Designing a minibinder for a Thermotogae nucleotidyl transferase domain

A phenylalanine sits near the start of a helix in the polymerase nucleotidyl transferase domain-containing protein from Thermotogae. Its aromatic ring belongs to a hydrophobic patch bordered by polar and charged residues, and this patch is the site for a 79-residue helical minibinder.

Target sequence: MNTLEDILSKLSGKLVELKEEYKVKTIGVFGSYARNSYTESSDVDILVDFEQTPDLFEFIRLKNNLASLLEKRVDLVTRNALRKDYEDRVLCEVKYIS

Starting binder: SEENLDRLYRIFSKIADKVMDEMEQGKDPEEVADKGIEILEEKVKKVVADEVIPEEDVEKYKAQFKRFLDEVMEEAERQ

Computed backbone of the complex, before any changes:
């Protein structure tokens, strides 16, 4: 069961590490998993915002750790990287962990 | 500057995906890492030529990617 609920559960299990080690402010899933339109080959689209902007090492390390955790390729996207023409749609569909 | 950093995040992410895929296929980690650095240098040069980042930052970004590769190789040695 590779559902949105399964992904959110795995991310929630890492929430302390995400906030403490990576200074994550908010993190959520958007895209095909949030819309329930994913396939077996779909990347997991993750929207992230940081309390402190990471350097490239920290960002890529986080991305890779999330991919390992989820056993899926992860497209890690910052709030500022959202294309303006998709921003409203993404923000309406994103499912944040709490 | 934040737009520039996000572009570099995307470039690094794609290179890292390729490196990790090739290591999982059993290719030589040092050879895969060296190729990853070569690709990074090419992509970063284009970003510098487009005046998205200053040339003085190239070595910093290369060092950050190398830190990632070193960590991945250390983890592979431990399993």
């Amino acid at each position: 069961m590779n559902t949105l609920e399964d992904i959110l559960s795995k991310l929630s299990g890492k929430l302390v590490e995400l906030k403490e080690e990576y200074k994550v402010k908010t993190i959520g899933v958007f895209g095909s998993y949030a819309r329930n339109s994913y396939t077996e080959s779909s990347d997991v689209d993750i929207l992230v915002d940081f309390e402190q902007t990471p350097d490239l090492f920290e960002f890529i390390r986080l991305k890779n750790n999330l991919a390992s955790l989820l056993e899926k390729r992860v497209d890690l996207v910052t709030r500022n990287a959202l294309r303006k023409d998709y921003e409203d749609r993404v923000l309406c569909e994103v499912k944040y962990i709490s | 500057s934040e737009e520039n950093l996000d572009r570099l995040y995307r470039i690094f992410s794609k290179i890292a995906d390729k490196v990790m895929d090739e290591m999982e296929q059993g290719k030589d980690p040092e050879e895969v890492a060296d190729k990853g650095i070569e690709i990074l240098e090419e992509k970063v040069k284009k970003v510098v030529a487009d005046e998205v980042i200053p040339e003085e930052d190239v070595e910093k970004y290369k060092a950050q990617f190398k830190r990632f590769l070193d960590e991945v190789m250390e983890e592979a040695e431990r399993q």

Every structure and binding effect here is a prediction model's presumably reasonable guess, and none is a measurement.

The phenylalanine is the target's F57, and its hydrophobic neighbours are L56, F59 and I60. The binder covers them with helices 1 and 3, while its acidic side chains pair with target R61, K63 and R73. Each candidate applies script-chosen edits to the running best, which is initially the starting binder.

Candidate 1 makes the edits M20S and Y61H. Binder M20, on helix 1, grazes target N64, and binder Y61, on helix 3, rests against target L56. The modelled interaction gets weaker, so neither edit is kept. Serine still grazes N64 and histidine still meets L56, so the contacts do not explain the loss.

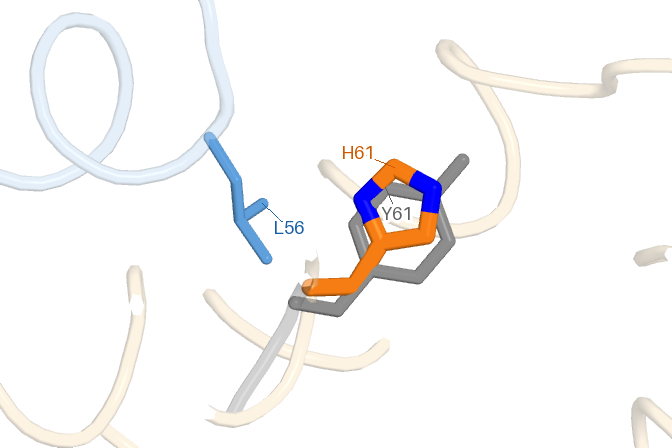
Binder edit Y61H beside target L56, with the old side chain gray, the new one orange and the target blue. Here and below, any dashes link polar atoms that lie close in one sampled model; some don't hold up in repeat predictions, and the text doesn't count them.

Candidate 2 changes helix 3 with F68L and E71L. The binder's phenylalanine lies against target F57, I60 and N64, and its glutamate forms a salt bridge with target R61. The result is a much weaker modelled interaction. Both leucines touch F57, and the one at 68 also keeps I60, but the N64 contact and the salt bridge disappear. Leucine probably offers too little to replace a broad ring, a complementary charge, or both.

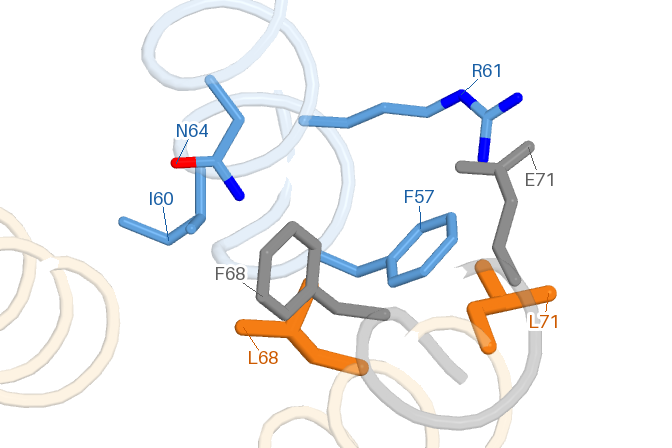
Binder edits F68L and E71L with target F57, I60, R61 and N64.

Candidate 3 combines L5Y and E71R, replacing a leucine that touches target L56 and the glutamate paired with target R61. The modelled interaction gets far weaker, and the binder can no longer be placed reliably. An arginine facing R61 could be repelled, and tyrosine could crowd L56, but there is no dependable structure to check either idea.

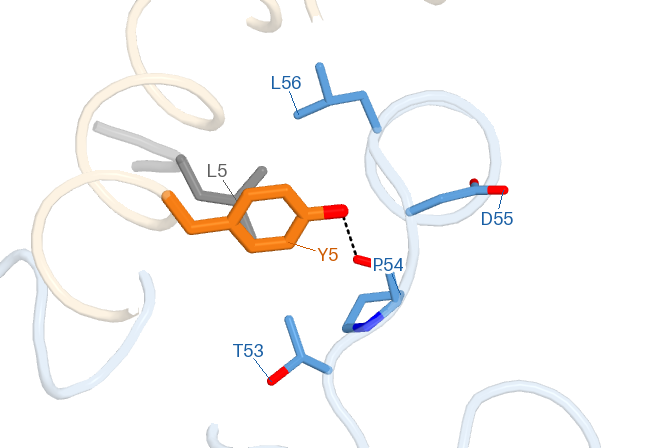
Binder edit L5Y with target T53, P54, D55 and L56.

Candidate 4 tries Y9W and Q64H. Binder Y9 hydrogen-bonds to the backbone of target P54 and nestles among P54, L56, F59 and T78. Binder Q64 touches target D55 and L56, bonding to the latter's backbone. Here the modelled interaction becomes much weaker, with the binder's position uncertain. Backbone hydrogen bonds demand precise geometry, which the replacements may be unable to supply.

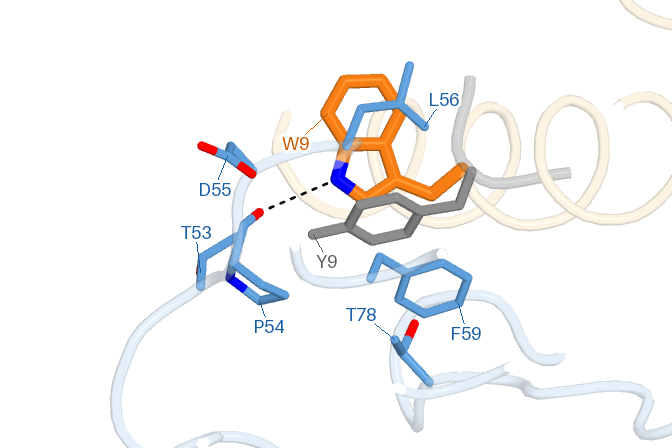
Binder edit Y9W with target residues including P54, L56, F59 and T78.

Candidate 5 pairs K43R with F68W. Binder K43, on helix 2, has no lasting contact with the target, while F68 meets target F57, I60 and N64. The modelled interaction gets stronger, and both edits enter the running best. Tryptophan retains those partners and adds target R61, whereas the new arginine stays out of the interface. A larger ring covering more surface is the likely explanation, though the edits are not tested separately.

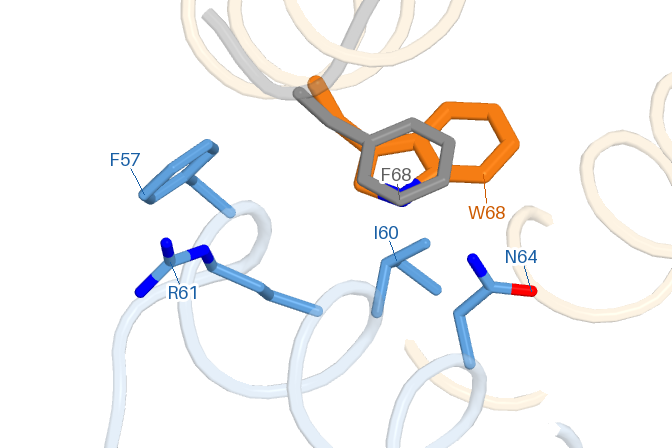
Binder edit F68W with target F57, I60, R61 and N64.

Candidate 6 introduces E2Q and D34A. In the running best, binder E2 only brushes target N80, and D34, on helix 2, has no steady target partner. The modelled interaction is essentially unchanged, and the edits are left behind. Glutamine lightly touches target T53 and N80, and alanine gains no partner, suggesting that neither negative charge contributes much.

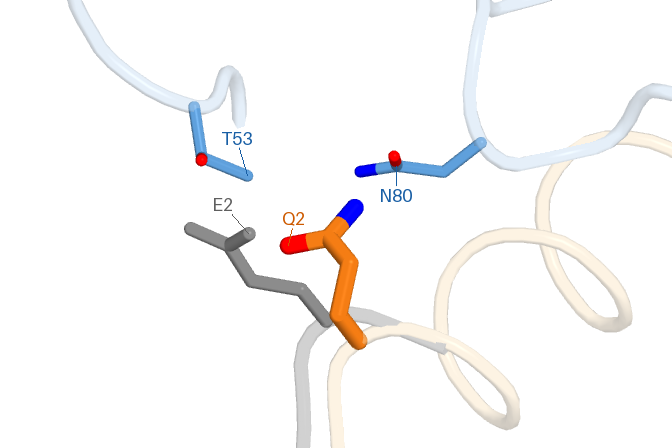
Binder edit E2Q with target T53 and N80.

Candidate 7 makes L8I and F12I on helix 1, where the leucine skims target L56 and the phenylalanine presses against it. This leaves the modelled interaction much weaker. Binder I8 now sits against L56, while I12 meets target I60 instead. Although both positions remain hydrophobic, isoleucine branches close to the backbone and may fill this space poorly, especially in place of an aromatic ring.

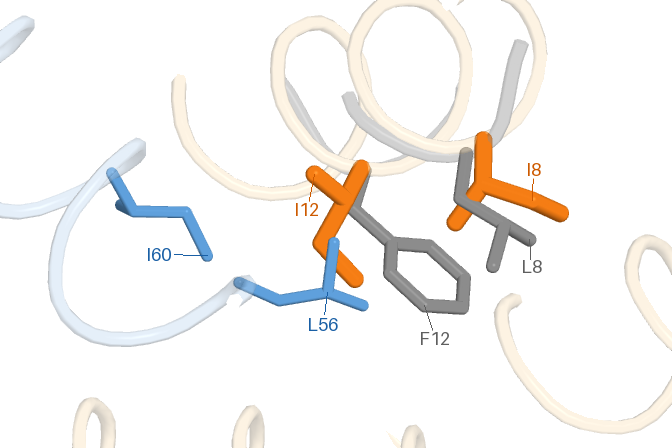
Binder edits F12I and L8I with target L56 and I60.

Candidate 8 carries F65L and E71A. Binder F65 has no consistent target contact, while E71 touches target F57 and forms the salt bridge to R61. A weaker modelled interaction follows. Leucine also stays off the target, and alanine only just reaches F57. Losing the charge pair is a plausible cause, though F65L could also disturb the binder's own packing.

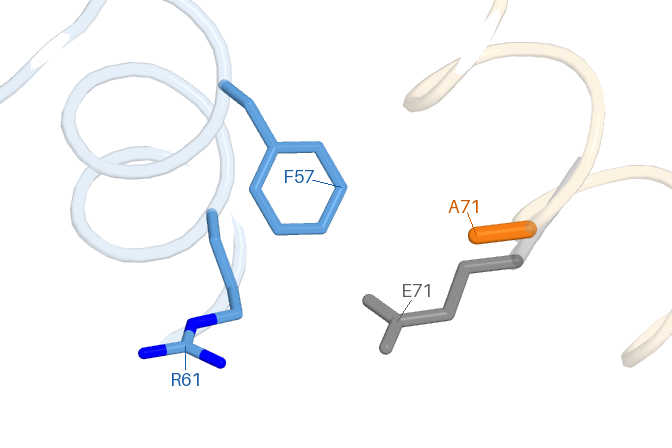
Binder edit E71A with target F57 and R61.

Candidate 9 brings D6N and A16S to helix 1. The aspartate hydrogen-bonds to target T78 and touches A81, and the alanine grazes target I60. With these edits the modelled interaction grows stronger, and both are carried into the running best. Asparagine keeps the old contacts and adds a hydrogen bond to target N80, while serine bonds to target K63 and N64. Elsewhere, binder Q64 gains target F57, although binder Y9 and S13 loosen their packing against target P54 and K63, respectively. Small, neutral polar groups seem to suit the border of the patch, but either edit could account for the gain.

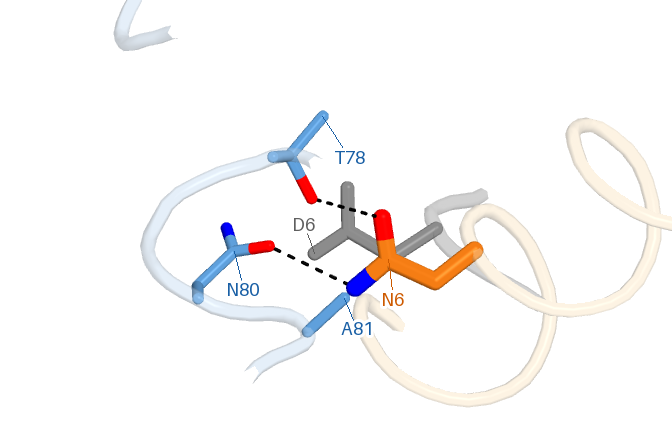
Binder edit D6N with target T78, N80 and A81.

Candidate 10 tests L8M and S16I. Binder L8 now rests on target L56, and S16 bonds to target K63 and N64. The modelled interaction turns far weaker. Methionine preserves the L56 contact, while isoleucine gives up the hydrogen bonds and leans on target I60. Other contacts go too, including binder N6 to target N80 and binder W68 to target R61, so the bulkier residue at 16 may shift how the binder sits.

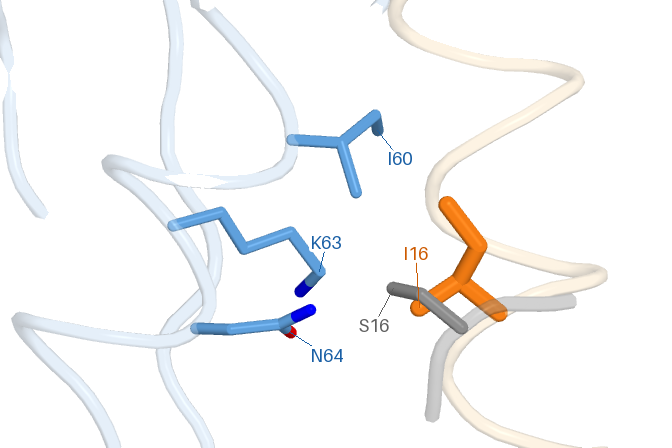
Binder edit S16I with target I60, K63 and N64.

Candidate 11 applies N6R and D21Y. The asparagine bonds to target T78 and N80 and touches A81, and the aspartate forms a salt bridge with target R73. Together the edits make the modelled interaction weaker. Arginine retains only A81, and tyrosine finds no stable partner. Binder F65 now reaches target I60, but apparently cannot make up for the missing polar links.

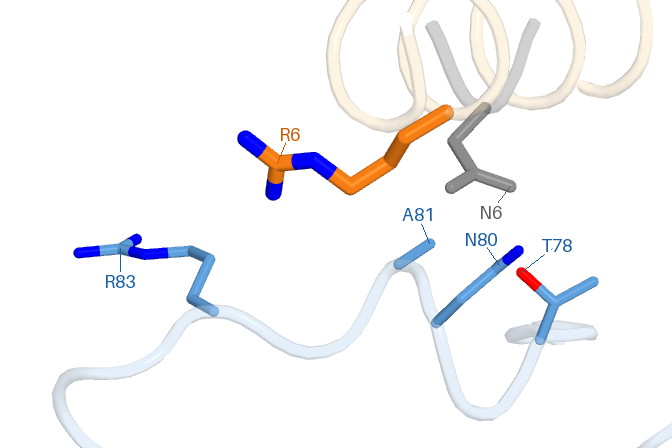
Binder edit N6R with target T78, N80, A81 and R83.

Candidate 12 consists of D17W and W68S. Binder D17 pairs with the charge of target K63 and touches R73, while binder W68 spans target F57, I60, R61 and N64. The modelled interaction comes out much weaker. The new tryptophan touches target K63, A67, R73 and V74 and bonds to the V74 backbone, but the salt bridge is gone, and serine keeps only F57 and I60. New contacts at the edge seem a poor exchange for the charge pair and the large ring at 68.

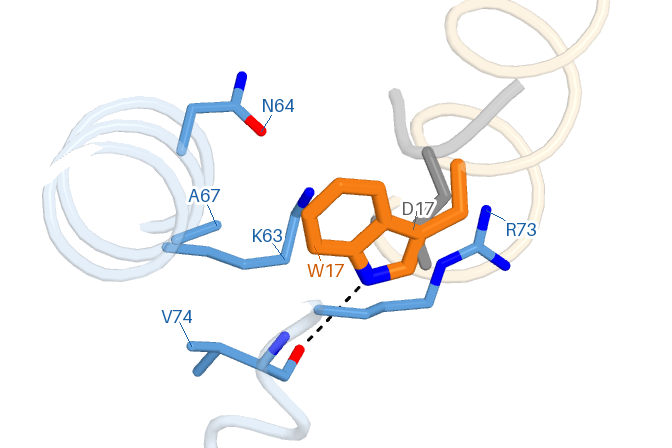
Binder edit D17W with target K63, N64, A67, R73 and V74.

Candidate 13 restores starting residues through N6D and W68F. The asparagine contacts target T78, N80 and A81, and the tryptophan covers target F57, I60, R61 and N64. Compared with the running best, the modelled interaction is far weaker. Aspartate loses the N80 hydrogen bond, and phenylalanine reaches only F57 and I60. This fits the earlier gains with asparagine and tryptophan, without showing which matters more.

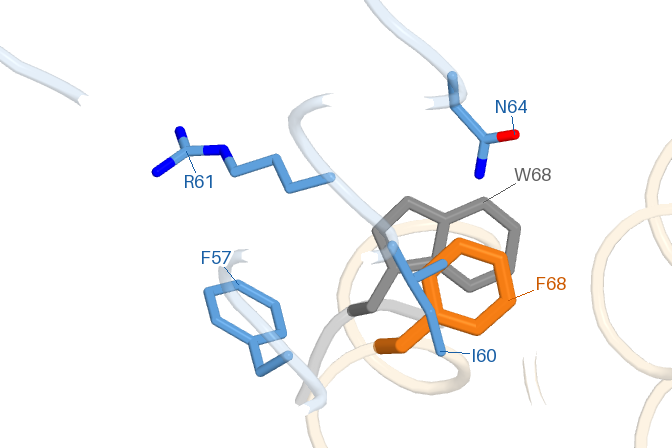
Binder edit W68F with target F57, I60, R61 and N64.

Candidate 14 makes Y9T and F12V. The tyrosine bonds to the backbone of target P54 and lies against L56, F59 and T78, and the phenylalanine covers target L56 and I60. The modelled interaction gets much weaker. Threonine keeps only F59, though valine still touches L56 and I60. Short side chains probably leave this region underfilled, and a new salt bridge from binder R67 to target D55 does not offset the loss.

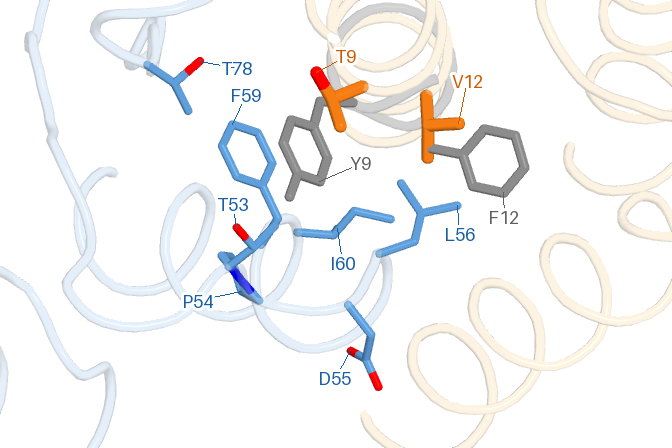
Binder edits Y9T and F12V with target residues including P54, L56, F59, I60 and T78.

Candidate 15 joins N6D with M20Q. Binder N6 bonds to target T78 and N80, and binder M20 brushes target N64. The pair yields a much weaker modelled interaction. Glutamine brushes N64 as before, while aspartate touches N80 without bonding to it. Binder S16 also loses its bond to N64, and binder W68 its contact with target R61. Unlike charged aspartate, asparagine can donate a side-chain hydrogen bond, which may explain why both candidates with N6D suffer, although neither isolates that edit.

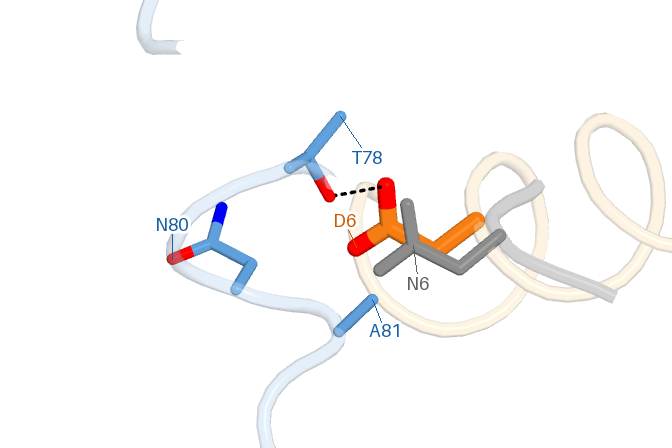
Binder edit N6D with target T78, N80 and A81.

Candidate 16 tries S13V and D17Y. The serine lightly touches target F59, I60 and K63, and the aspartate forms a salt bridge with K63 and rests against target R73. The modelled interaction becomes far weaker. Valine settles against F59 and K63, while tyrosine meets K63 and R73 and bonds to the backbone of target V74. The salt bridge is lost, along with the bonds from binder N6 to target N80 and binder S16 to target N64. The missing charge, the added bulk or both may be responsible.

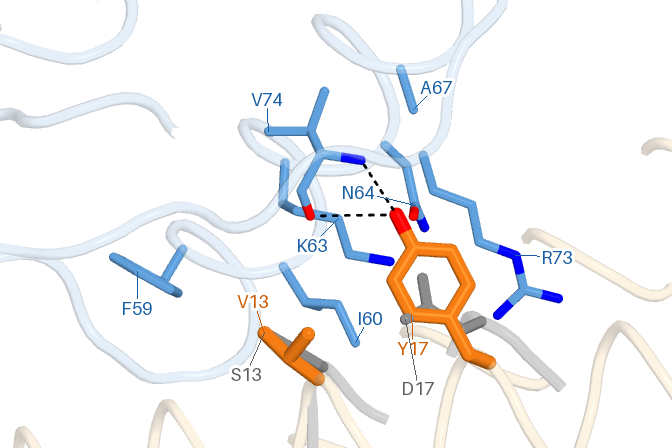
Binder edits D17Y and S13V with target residues including F59, K63, R73 and V74.

The best design overall is candidate 9, which carries D6N, A16S, K43R and F68W. Its modelled interaction is much stronger than the starting binder's, and its interface is predicted with confidence.

Final binder: SEENLNRLYRIFSKISDKVMDEMEQGKDPEEVADKGIEILEERVKKVVADEVIPEEDVEKYKAQFKRWLDEVMEEAERQ

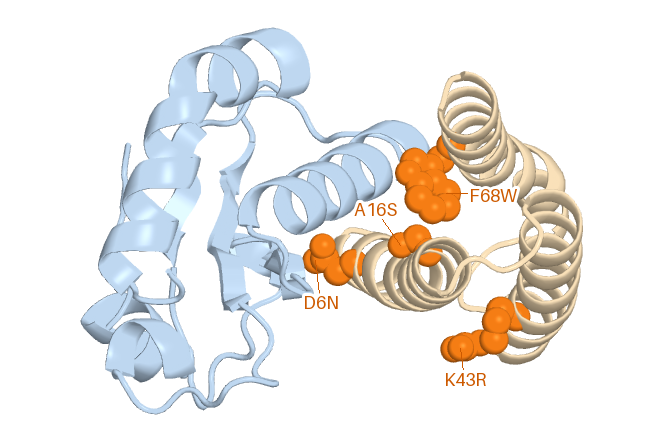
The whole final complex, with the target pale blue, the binder pale orange and side chains that differ from the start as orange spheres.

Against this target, the predictions favor aromatic side chains over the hydrophobic patch: tyrosine at binder position 9 to cover target L56 and F59 and bond to the P54 backbone, phenylalanine at 12 for target L56 and I60, and tryptophan at 68 for target F57, I60, R61 and N64. Binder L8, Y61 and Q64 complete the packing around target L56, with the glutamine also bonding to its backbone.

Around the patch, they favor compact polar groups and matched charges: asparagine at binder position 6 for target T78 and N80, serine at 16 for target K63 and N64, and acidic residues at 17, 21 and 71 facing target K63, R73 and R61, respectively. Because the edits come in pairs, each preference remains an inference. The predictions argue against shrinking the central rings, putting a bulky hydrophobic residue at 16, or trading a salt bridge for an aromatic side chain, even one that touches more of the target.